The target was major sperm protein isoform alpha from Ascaris suum.

Target sequence: AQSVPPGDINTQPSQKIVFNAPYDDKHTYHIKITNAGGRRIGWAIKTTNMRRLSVDPPCGVLDPKEKVLMAVSCDTFNAATEDLNNDRITIEWTNTPDGAAKQFRREWFQGDGMVRRKNLPIEYNL

Starting nanobody, numbered sequentially along the chain: QVQLVESGGGLAKPGGSLRLSCVATGTILKILIRGWYRQAPGKDRELVAEITSGGTIKYADSVKGRFTISRDDAKNAVYLQMSDLKSEDTAVYYCNIIYWERRDGEYEPASYWGQGTRVTVSS

The two are predicted to dock like this:
């Protein structure tokens, strides 16, 4: 049967991730990701800049109403010389197959099921 | 292409020790999570231990205090020191990594599993 679309997630923050100067030390911010739908989801992060940005955990499984705190960190960099305008994190999620163990599997994103996405741009205050 | 080479399995007596090694080779941008799983005959694969790039470690309750996970970032390796082995530790042990893979100009987590190494604990 064709898949049921995944339900919503909520994130806190909901719109963007903001880091503040100075950037001479590692900065870590936490994103709360909540499964607001009625079915178990697998979720994963995409990023545009794996050199500057790190995430922990980068993927997982959430039952309905379950949440995870994901650390997002920005390594040191030279704000005067580096591109600040194209960094983002994208959260992708999809329903897990019925009966699947609670263990992230990349294959869930490669099948017929719908994958939903939410972008969280990174803003660097100077 | 990513490859995982597991080693260190074999036969042990109860109370004995084994050290499992897993080395990832190939084009790997950055490993995010390293884990050991095991599967006994007739049972589901279960998490034994995992360690994240940030240093967070988890253990299954059944192995806490007996097993220790560690990593070597320079070698893209993960290890499992198993002590005080028991017959219920008999299983095939699998290494798993989660790592950044580049796709369409962005980076996403990918997963790769080793072929497994057998551990047998018997008198």
């Amino acid at each position: 049967a064709q898949s049921v679309p995944p339900g919503d997630i909520n994130t806190q923050p909901s719109q963007k991730i903001v880091f503040n100067a100075p950037y001479d030390d590692k900065h870590t911010y936490h994103i709360k990701i909540t499964n607001a739908g009625g079915r178990r989801i697998g979720w994963a992060i995409k990023t545009t800049n794996m050199r500057r940005l790190s995430v922990d955990p980068p993927c997982g499984v959430l039952d309905p109403k379950e949440k995870v705190l994901m650390a997002v960190s920005c390594d040191t960099f030279n704000a005067a010389t580096e591109d600040l305008n194209n960094d983002r994190i994208t959260i992708e999620w999809t329903n897990t197959p019925d009966g699947a163990a609670k263990q992230f599997r990349r294959e869930w994103f490669q099948g017929d099921g719908m994958v939903r996405r939410k972008n969280l741009p990174i803003e660097y205050n100077l | 292409q990513v490859q995982l080479v597991e080693s260190g399995g074999g036969l042990a007596k109860p109370g004995g020790s084994l050290r499992l090694s897993c080395v990832a080779t190939g084009t790997i941008l950055k490993i995010l999570i390293r884990g050991w799983y095991r599967q006994a005959p007739g049972k589901d694969r279960e998490l034994v231990a995992e360690i994240t790039s940030g240093g967070t470690i988890k253990y299954a309750d059944s192995v806490k205090g007996r097993f220790t996970i560690s990593r070597d970032d320079a070698k893209n390796a993960v290890y499992l020191q198993m002590s005080d082995l028991k017959s219920e530790d008999t299983a095939v042990y699998y290494c798993n990594i989660i790592y950044w893979e580049r796709r369409d100009g962005e980076y996403e987590p990918a997963s790769y599993w080793g072929q497994g190494t057998r551990v047998t604990v018997s008198s």

All structures and effects on binding described here were computational predictions, and none was measured.

## Mutant 1: I33F

The edit I33F was scored in CDR1, and the predicted verdict was a loss. Binder I33 had rested against target P58, whereas phenylalanine found no steady partner. New contacts elsewhere, including a salt bridge from binder K30 to target D75, came with losses at target Q103, T48 and A44. The ring may have been too bulky to sit beside P58, and the starting design remained the current lead.

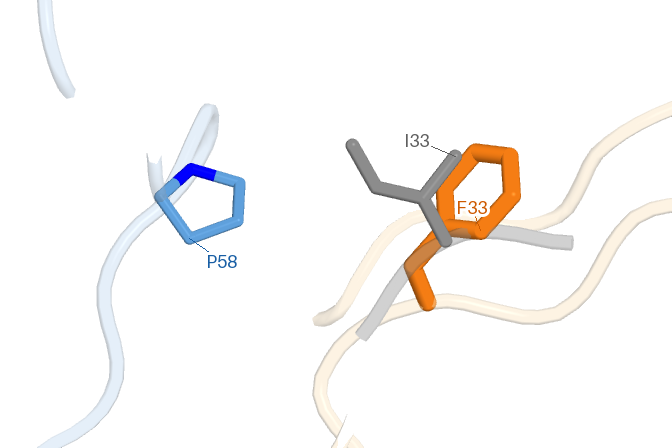
Binder edit I33F beside target P58, with the old side chain in gray, the new one in orange and the target in blue. Dashes in these pictures mark polar contacts in a single prediction; a bond that most other predictions lack is treated as absent in the text.

## Mutant 2: Y107R

Per the model, Y107R in CDR3 probably impaired recognition severely. Binder Y107 had made a backbone-to-backbone hydrogen bond with target T47 and lain against T47, T48 and M50. With arginine, the model could not place the binder reliably, so there were no new contacts to interpret. A flexible, charged side chain was plausibly a poor match for this uncharged patch, and the edit was dropped.

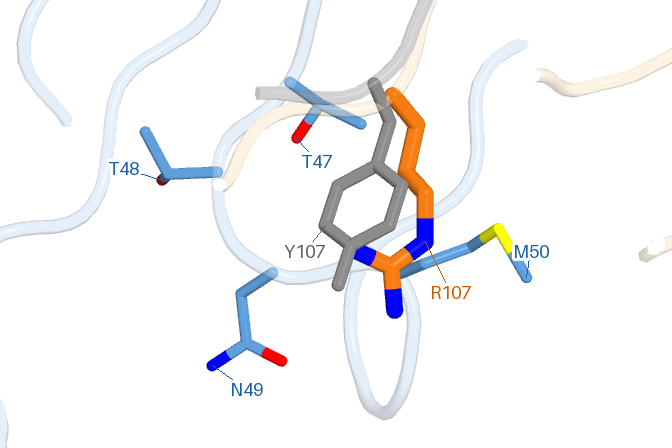
Binder edit Y107R with target T47, T48, N49 and M50.

## Mutant 3: T52I

The T52I mutant, edited in CDR2, seemed in the model to bind about as strongly as the current lead. Binder T52 had hydrogen-bonded to target D56, which isoleucine, lacking a hydroxyl, only grazed. Binder E108 meanwhile gained contact with target R106. Either the hydrogen bond mattered little or its loss was offset. The edit was not kept.

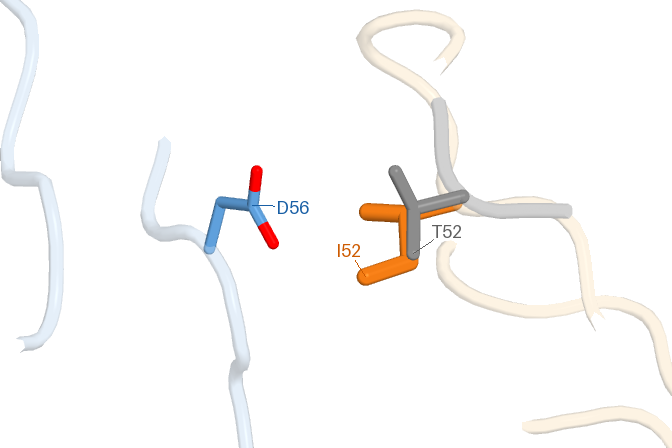
Binder edit T52I beside target D56.

## Mutant 4: P109I

Our model estimated that P109I in CDR3 boosted binding. Like proline, isoleucine touched target A44, P58 and C59 and hydrogen-bonded through its backbone to target R106. The differences lay elsewhere: binder I98 reached target C59 and binder W100 reached target I45, although binder R45 came close to the similarly charged target R105. Removing proline's backbone constraint may have let the loop settle more snugly. This mutant became the current lead.

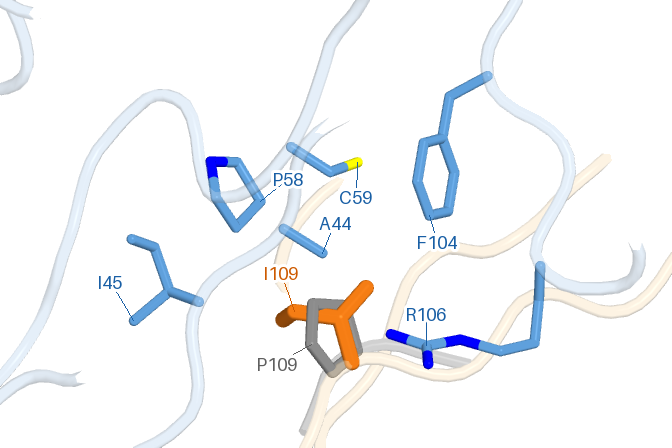
Binder edit P109I among target A44, I45, P58, C59, F104 and R106.

## Mutant 5: S111E

Scoring S111E in CDR3 returned a predicted gain. Binder S111 had only brushed target R106. The longer glutamate lay along target R105, formed a salt bridge with it and hydrogen-bonded to the backbone of R106. The close approach of binder R45 to target R105 also disappeared. An acidic side chain appeared to suit this basic stretch of the target, and S111E joined P109I in the current lead.

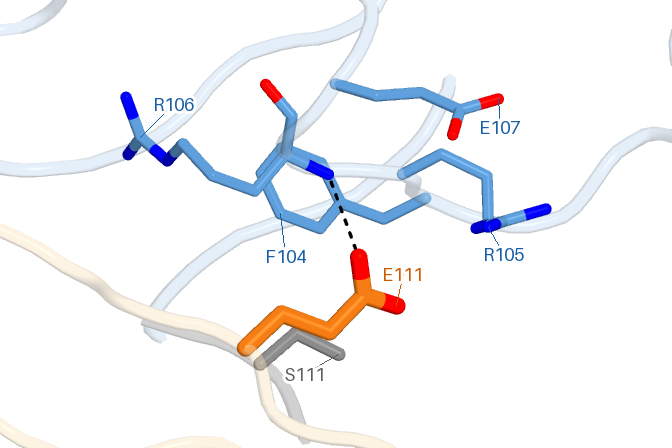
Binder edit S111E with target F104, R105, R106 and E107.

## Mutant 6: E108I

According to the model, E108I in CDR3 probably left recognition intact. Binder E108 had sat near another negative charge, target E92. Isoleucine removed that pairing and touched target K46, which also formed a salt bridge with binder E106. However, binder R45 again approached target R105, so one repulsion may have been traded for another. The current lead kept E108.

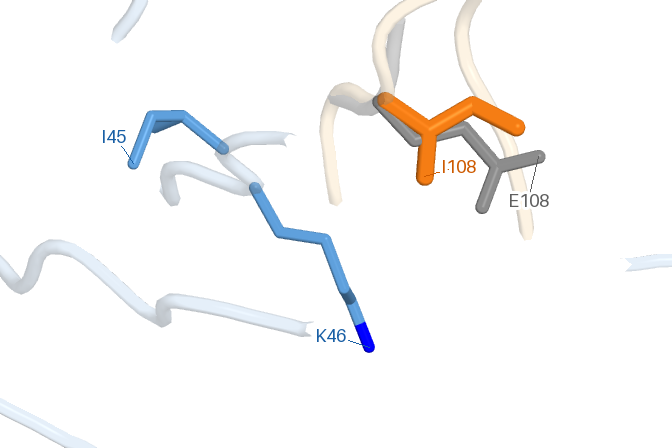
Binder edit E108I beside target I45 and K46.

## Mutant 7: W100Y

The CDR3 mutant W100Y was predicted to bind about as strongly as the current lead. Binder W100 had spanned target I45, T47, M50 and V55, while the smaller tyrosine reached only T47 and M50. Binder I109 lost touch with target C59, and binder E106 gained a salt bridge to target K46. An aromatic ring covering T47 and M50 may have been sufficient, but with no advantage the edit was set aside.

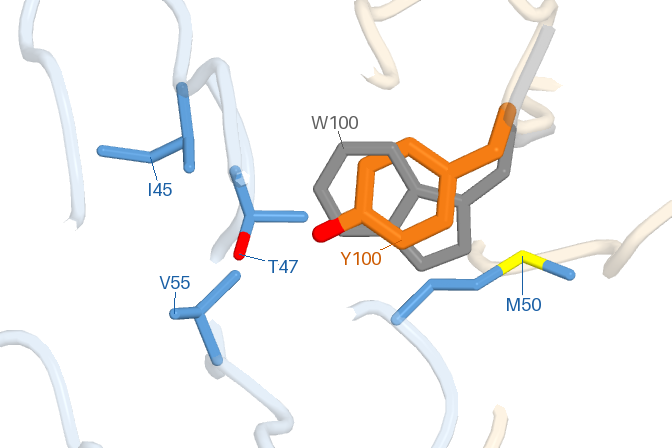
Binder edit W100Y with target I45, T47, M50 and V55.

## Mutant 8: Y107F

Our model estimated that Y107F did not change binding. Phenylalanine preserved tyrosine's backbone hydrogen bond to target T47 and its contacts with T47, T48 and M50, and it also touched N49. Since the edit removed only a hydroxyl, that group appeared dispensable. The current lead retained tyrosine.

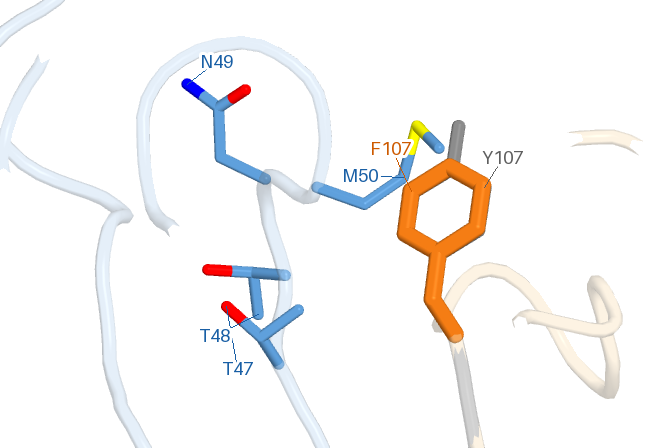
Binder edit Y107F with target T47, T48, N49 and M50.

## Mutant 9: K30G

When K30G in CDR1 was scored, the computed verdict was neutral. Binder K30 had made only glancing contact with target M50, and glycine did the same. Removing the whole side chain at no apparent cost suggested that this position lay at the fringe of the interface. The edit was not carried forward.

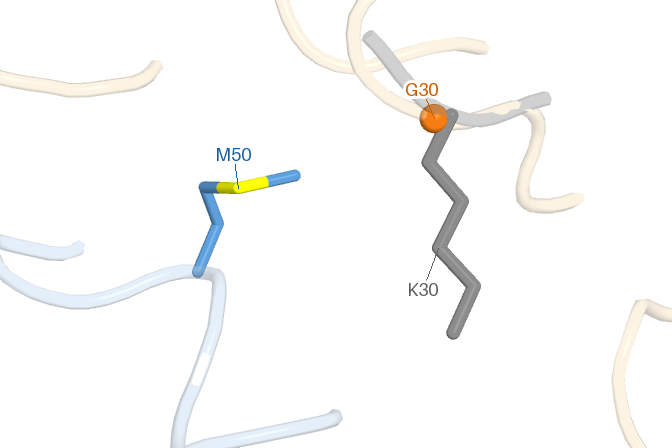
Binder edit K30G near target M50.

## Mutant 10: I109W

Per the model, I109W probably caused a large drop in recognition. Binder I109 had fitted against target A44, P58 and C59, but with tryptophan no dependable arrangement of the complex emerged. The likeliest reading was that its large, rigid ring system exceeded the space available. Isoleucine stayed in the current lead.

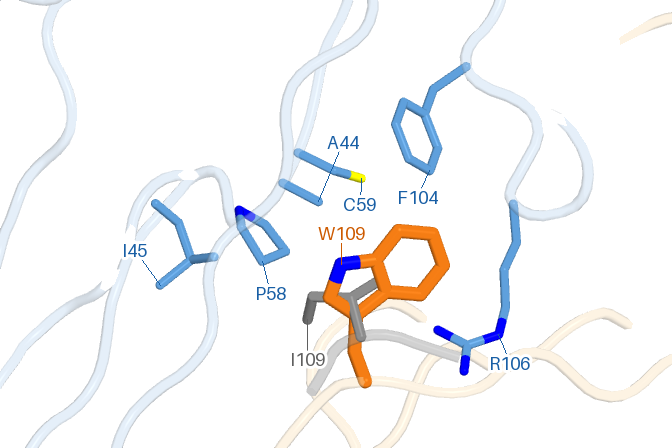
Binder edit I109W among target A44, I45, P58, C59, F104 and R106.

## Mutant 11: I109F

In the prediction, the I109F mutant seemed to bind far less strongly than the current lead. Phenylalanine kept the contacts with target A44 and C59 and the backbone hydrogen bond to R106, but it left P58 and leaned on F104 and R106. Binder E111 no longer lay against target R105, while binder E106 and E108 gained contacts with target K46.

These shifts alone did not explain so large a loss. Together with the tryptophan result, they suggested that the site accommodated aromatic bulk poorly, and the edit was discarded.

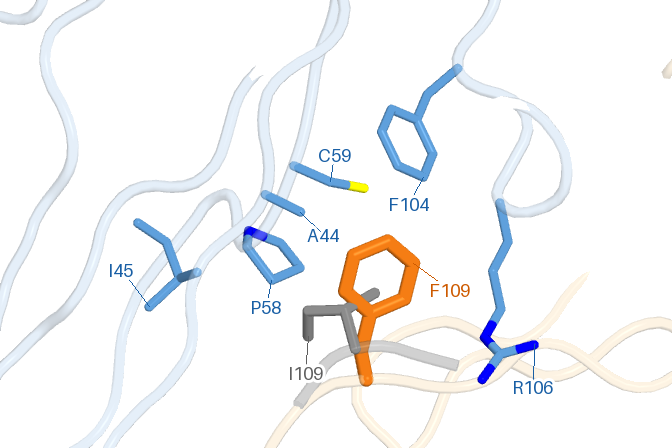
Binder edit I109F among target A44, I45, P58, C59, F104 and R106.

## Mutant 12: Y107G

Our model estimated that Y107G diminished binding. Glycine kept the backbone hydrogen bond with target T47 but gave up the ring's contacts with T47, T48 and M50. Binder R102 moved against target M50, and binder E108 touched target K46 and formed a salt bridge with target R106. These additions apparently could not replace the ring, so the current lead was unchanged.

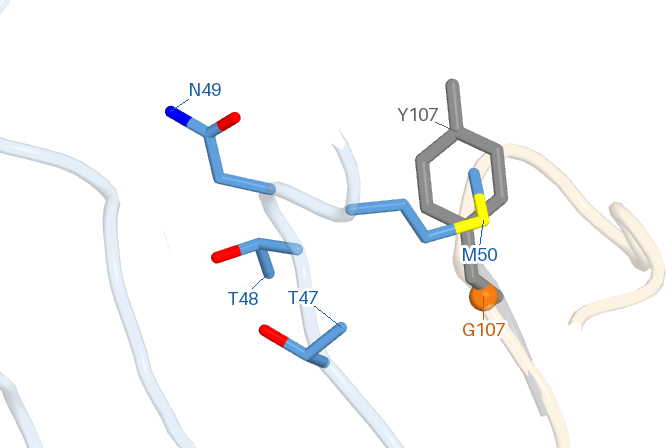
Binder edit Y107G with target T47, T48, N49 and M50.

## Mutant 13: I109P

The edit I109P, which restored the starting residue, was scored as a predicted loss. Proline held on to target A44, P58 and R106 but lost C59, and binder W100 parted from target I45. Binder T52 gained a hydrogen bond to target D56 and binder E106 a salt bridge to target K46, without rescuing the mutant. The preference for isoleucine over proline thus held with binder E111 present, and the reversal was rejected.

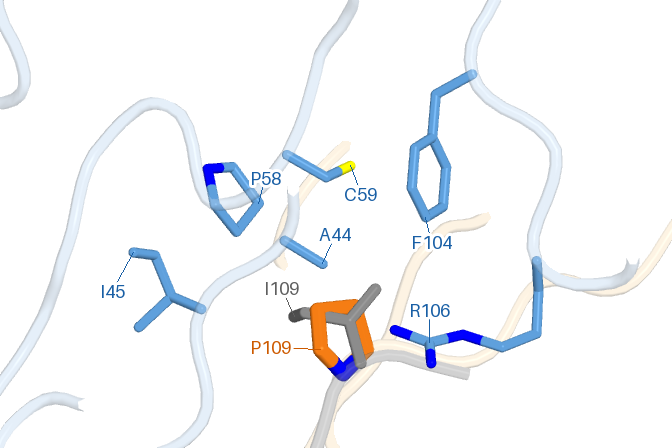
Binder edit I109P among target A44, I45, P58, C59, F104 and R106.

## Mutant 14: Y107S

The model indicated that Y107S probably impaired recognition. Serine retained the backbone hydrogen bond with target T47 and touched M50, but no longer covered T47 and T48 as tyrosine had. Of the replacements at this position, only phenylalanine had matched tyrosine, which pointed to a need for a broad aromatic surface. The edit was dropped.

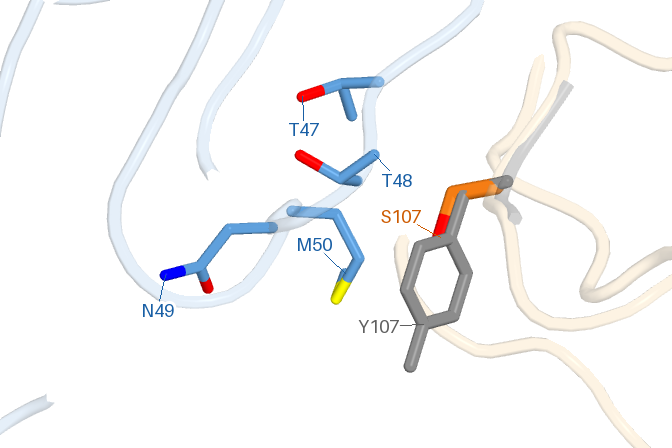
Binder edit Y107S with target T47, T48, N49 and M50.

## Mutant 15: I109Q

As modelled, the I109Q mutant appeared to bind more strongly than the current lead. Glutamine gave up isoleucine's contacts with target A44 and C59, but still touched P58 and kept the backbone hydrogen bond to R106. It also added hydrogen bonds to the backbone of target I45 and P58. Its slender side chain probably fitted where rings could not, with an amide to satisfy polar groups that isoleucine could not bond to.

Elsewhere, binder L47 met target Q103, and binder E50 and K58 hydrogen-bonded to that residue. Binder W100 lost contact with target V55, and binder E111 no longer rested on target R105. This mutant became the current lead.

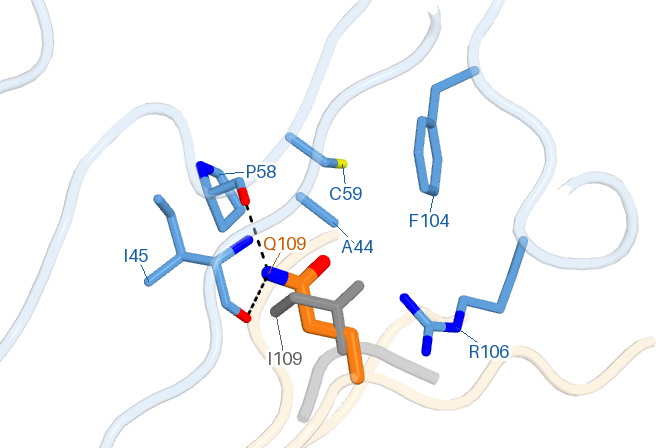
Binder edit I109Q among target A44, I45, P58, C59, F104 and R106.

## Mutant 16: K58N

Our model estimated that K58N in CDR2 left binding unchanged. Binder K58 had hydrogen-bonded to target Q103, while the shorter asparagine made no lasting contact. The bond from binder E50 to target Q103 vanished too, suggesting that neither bond had been central to the gain from I109Q. The edit was not kept.

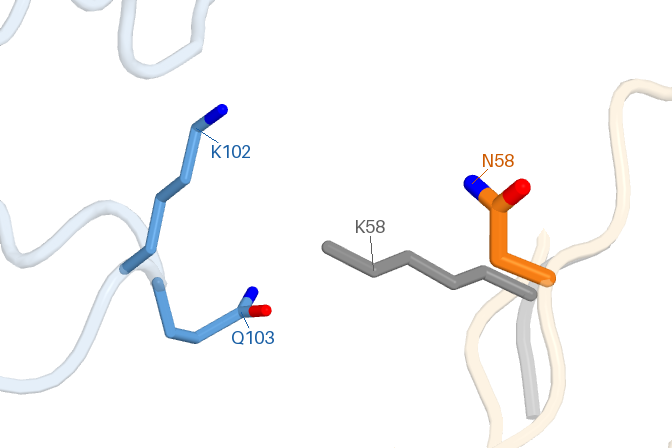
Binder edit K58N near target K102 and Q103.

## What the target wanted

The best design carried P109Q and S111E and was predicted to bind far better than the starting nanobody, with a confidently modelled interface.

Final sequence: QVQLVESGGGLAKPGGSLRLSCVATGTILKILIRGWYRQAPGKDRELVAEITSGGTIKYADSVKGRFTISRDDAKNAVYLQMSDLKSEDTAVYYCNIIYWERRDGEYEQAEYWGQGTRVTVSS

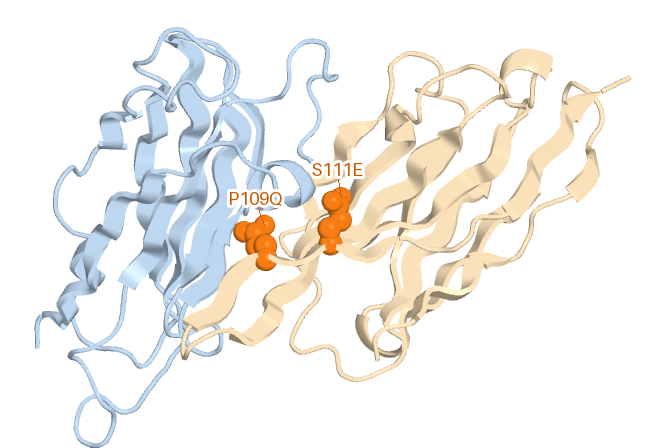
The final complex, with the target in pale blue, the binder in pale orange and the side chains changed by P109Q and S111E as orange spheres.

The predictions favored an interface carried mainly by CDR3. At binder position 109, they preferred glutamine, which could hydrogen-bond to the backbone of target I45 and P58, with isoleucine next best. At 111, they favored glutamate beside target R105 and R106. Position 107 called for tyrosine or phenylalanine over target T47, T48 and M50, and position 100 accepted either tryptophan or tyrosine. Outside CDR3, binder I33 suited target P58 better than phenylalanine did. Binder E106 formed salt bridges with target K46 and R88, but its importance was never tested.

The edits tried at binder positions 30, 52, 58 and 108 made little predicted difference. The choices to avoid, according to the model, were aromatic bulk at 109 and arginine at 107 above all, followed by proline at 109, glycine or serine at 107, and phenylalanine at 33.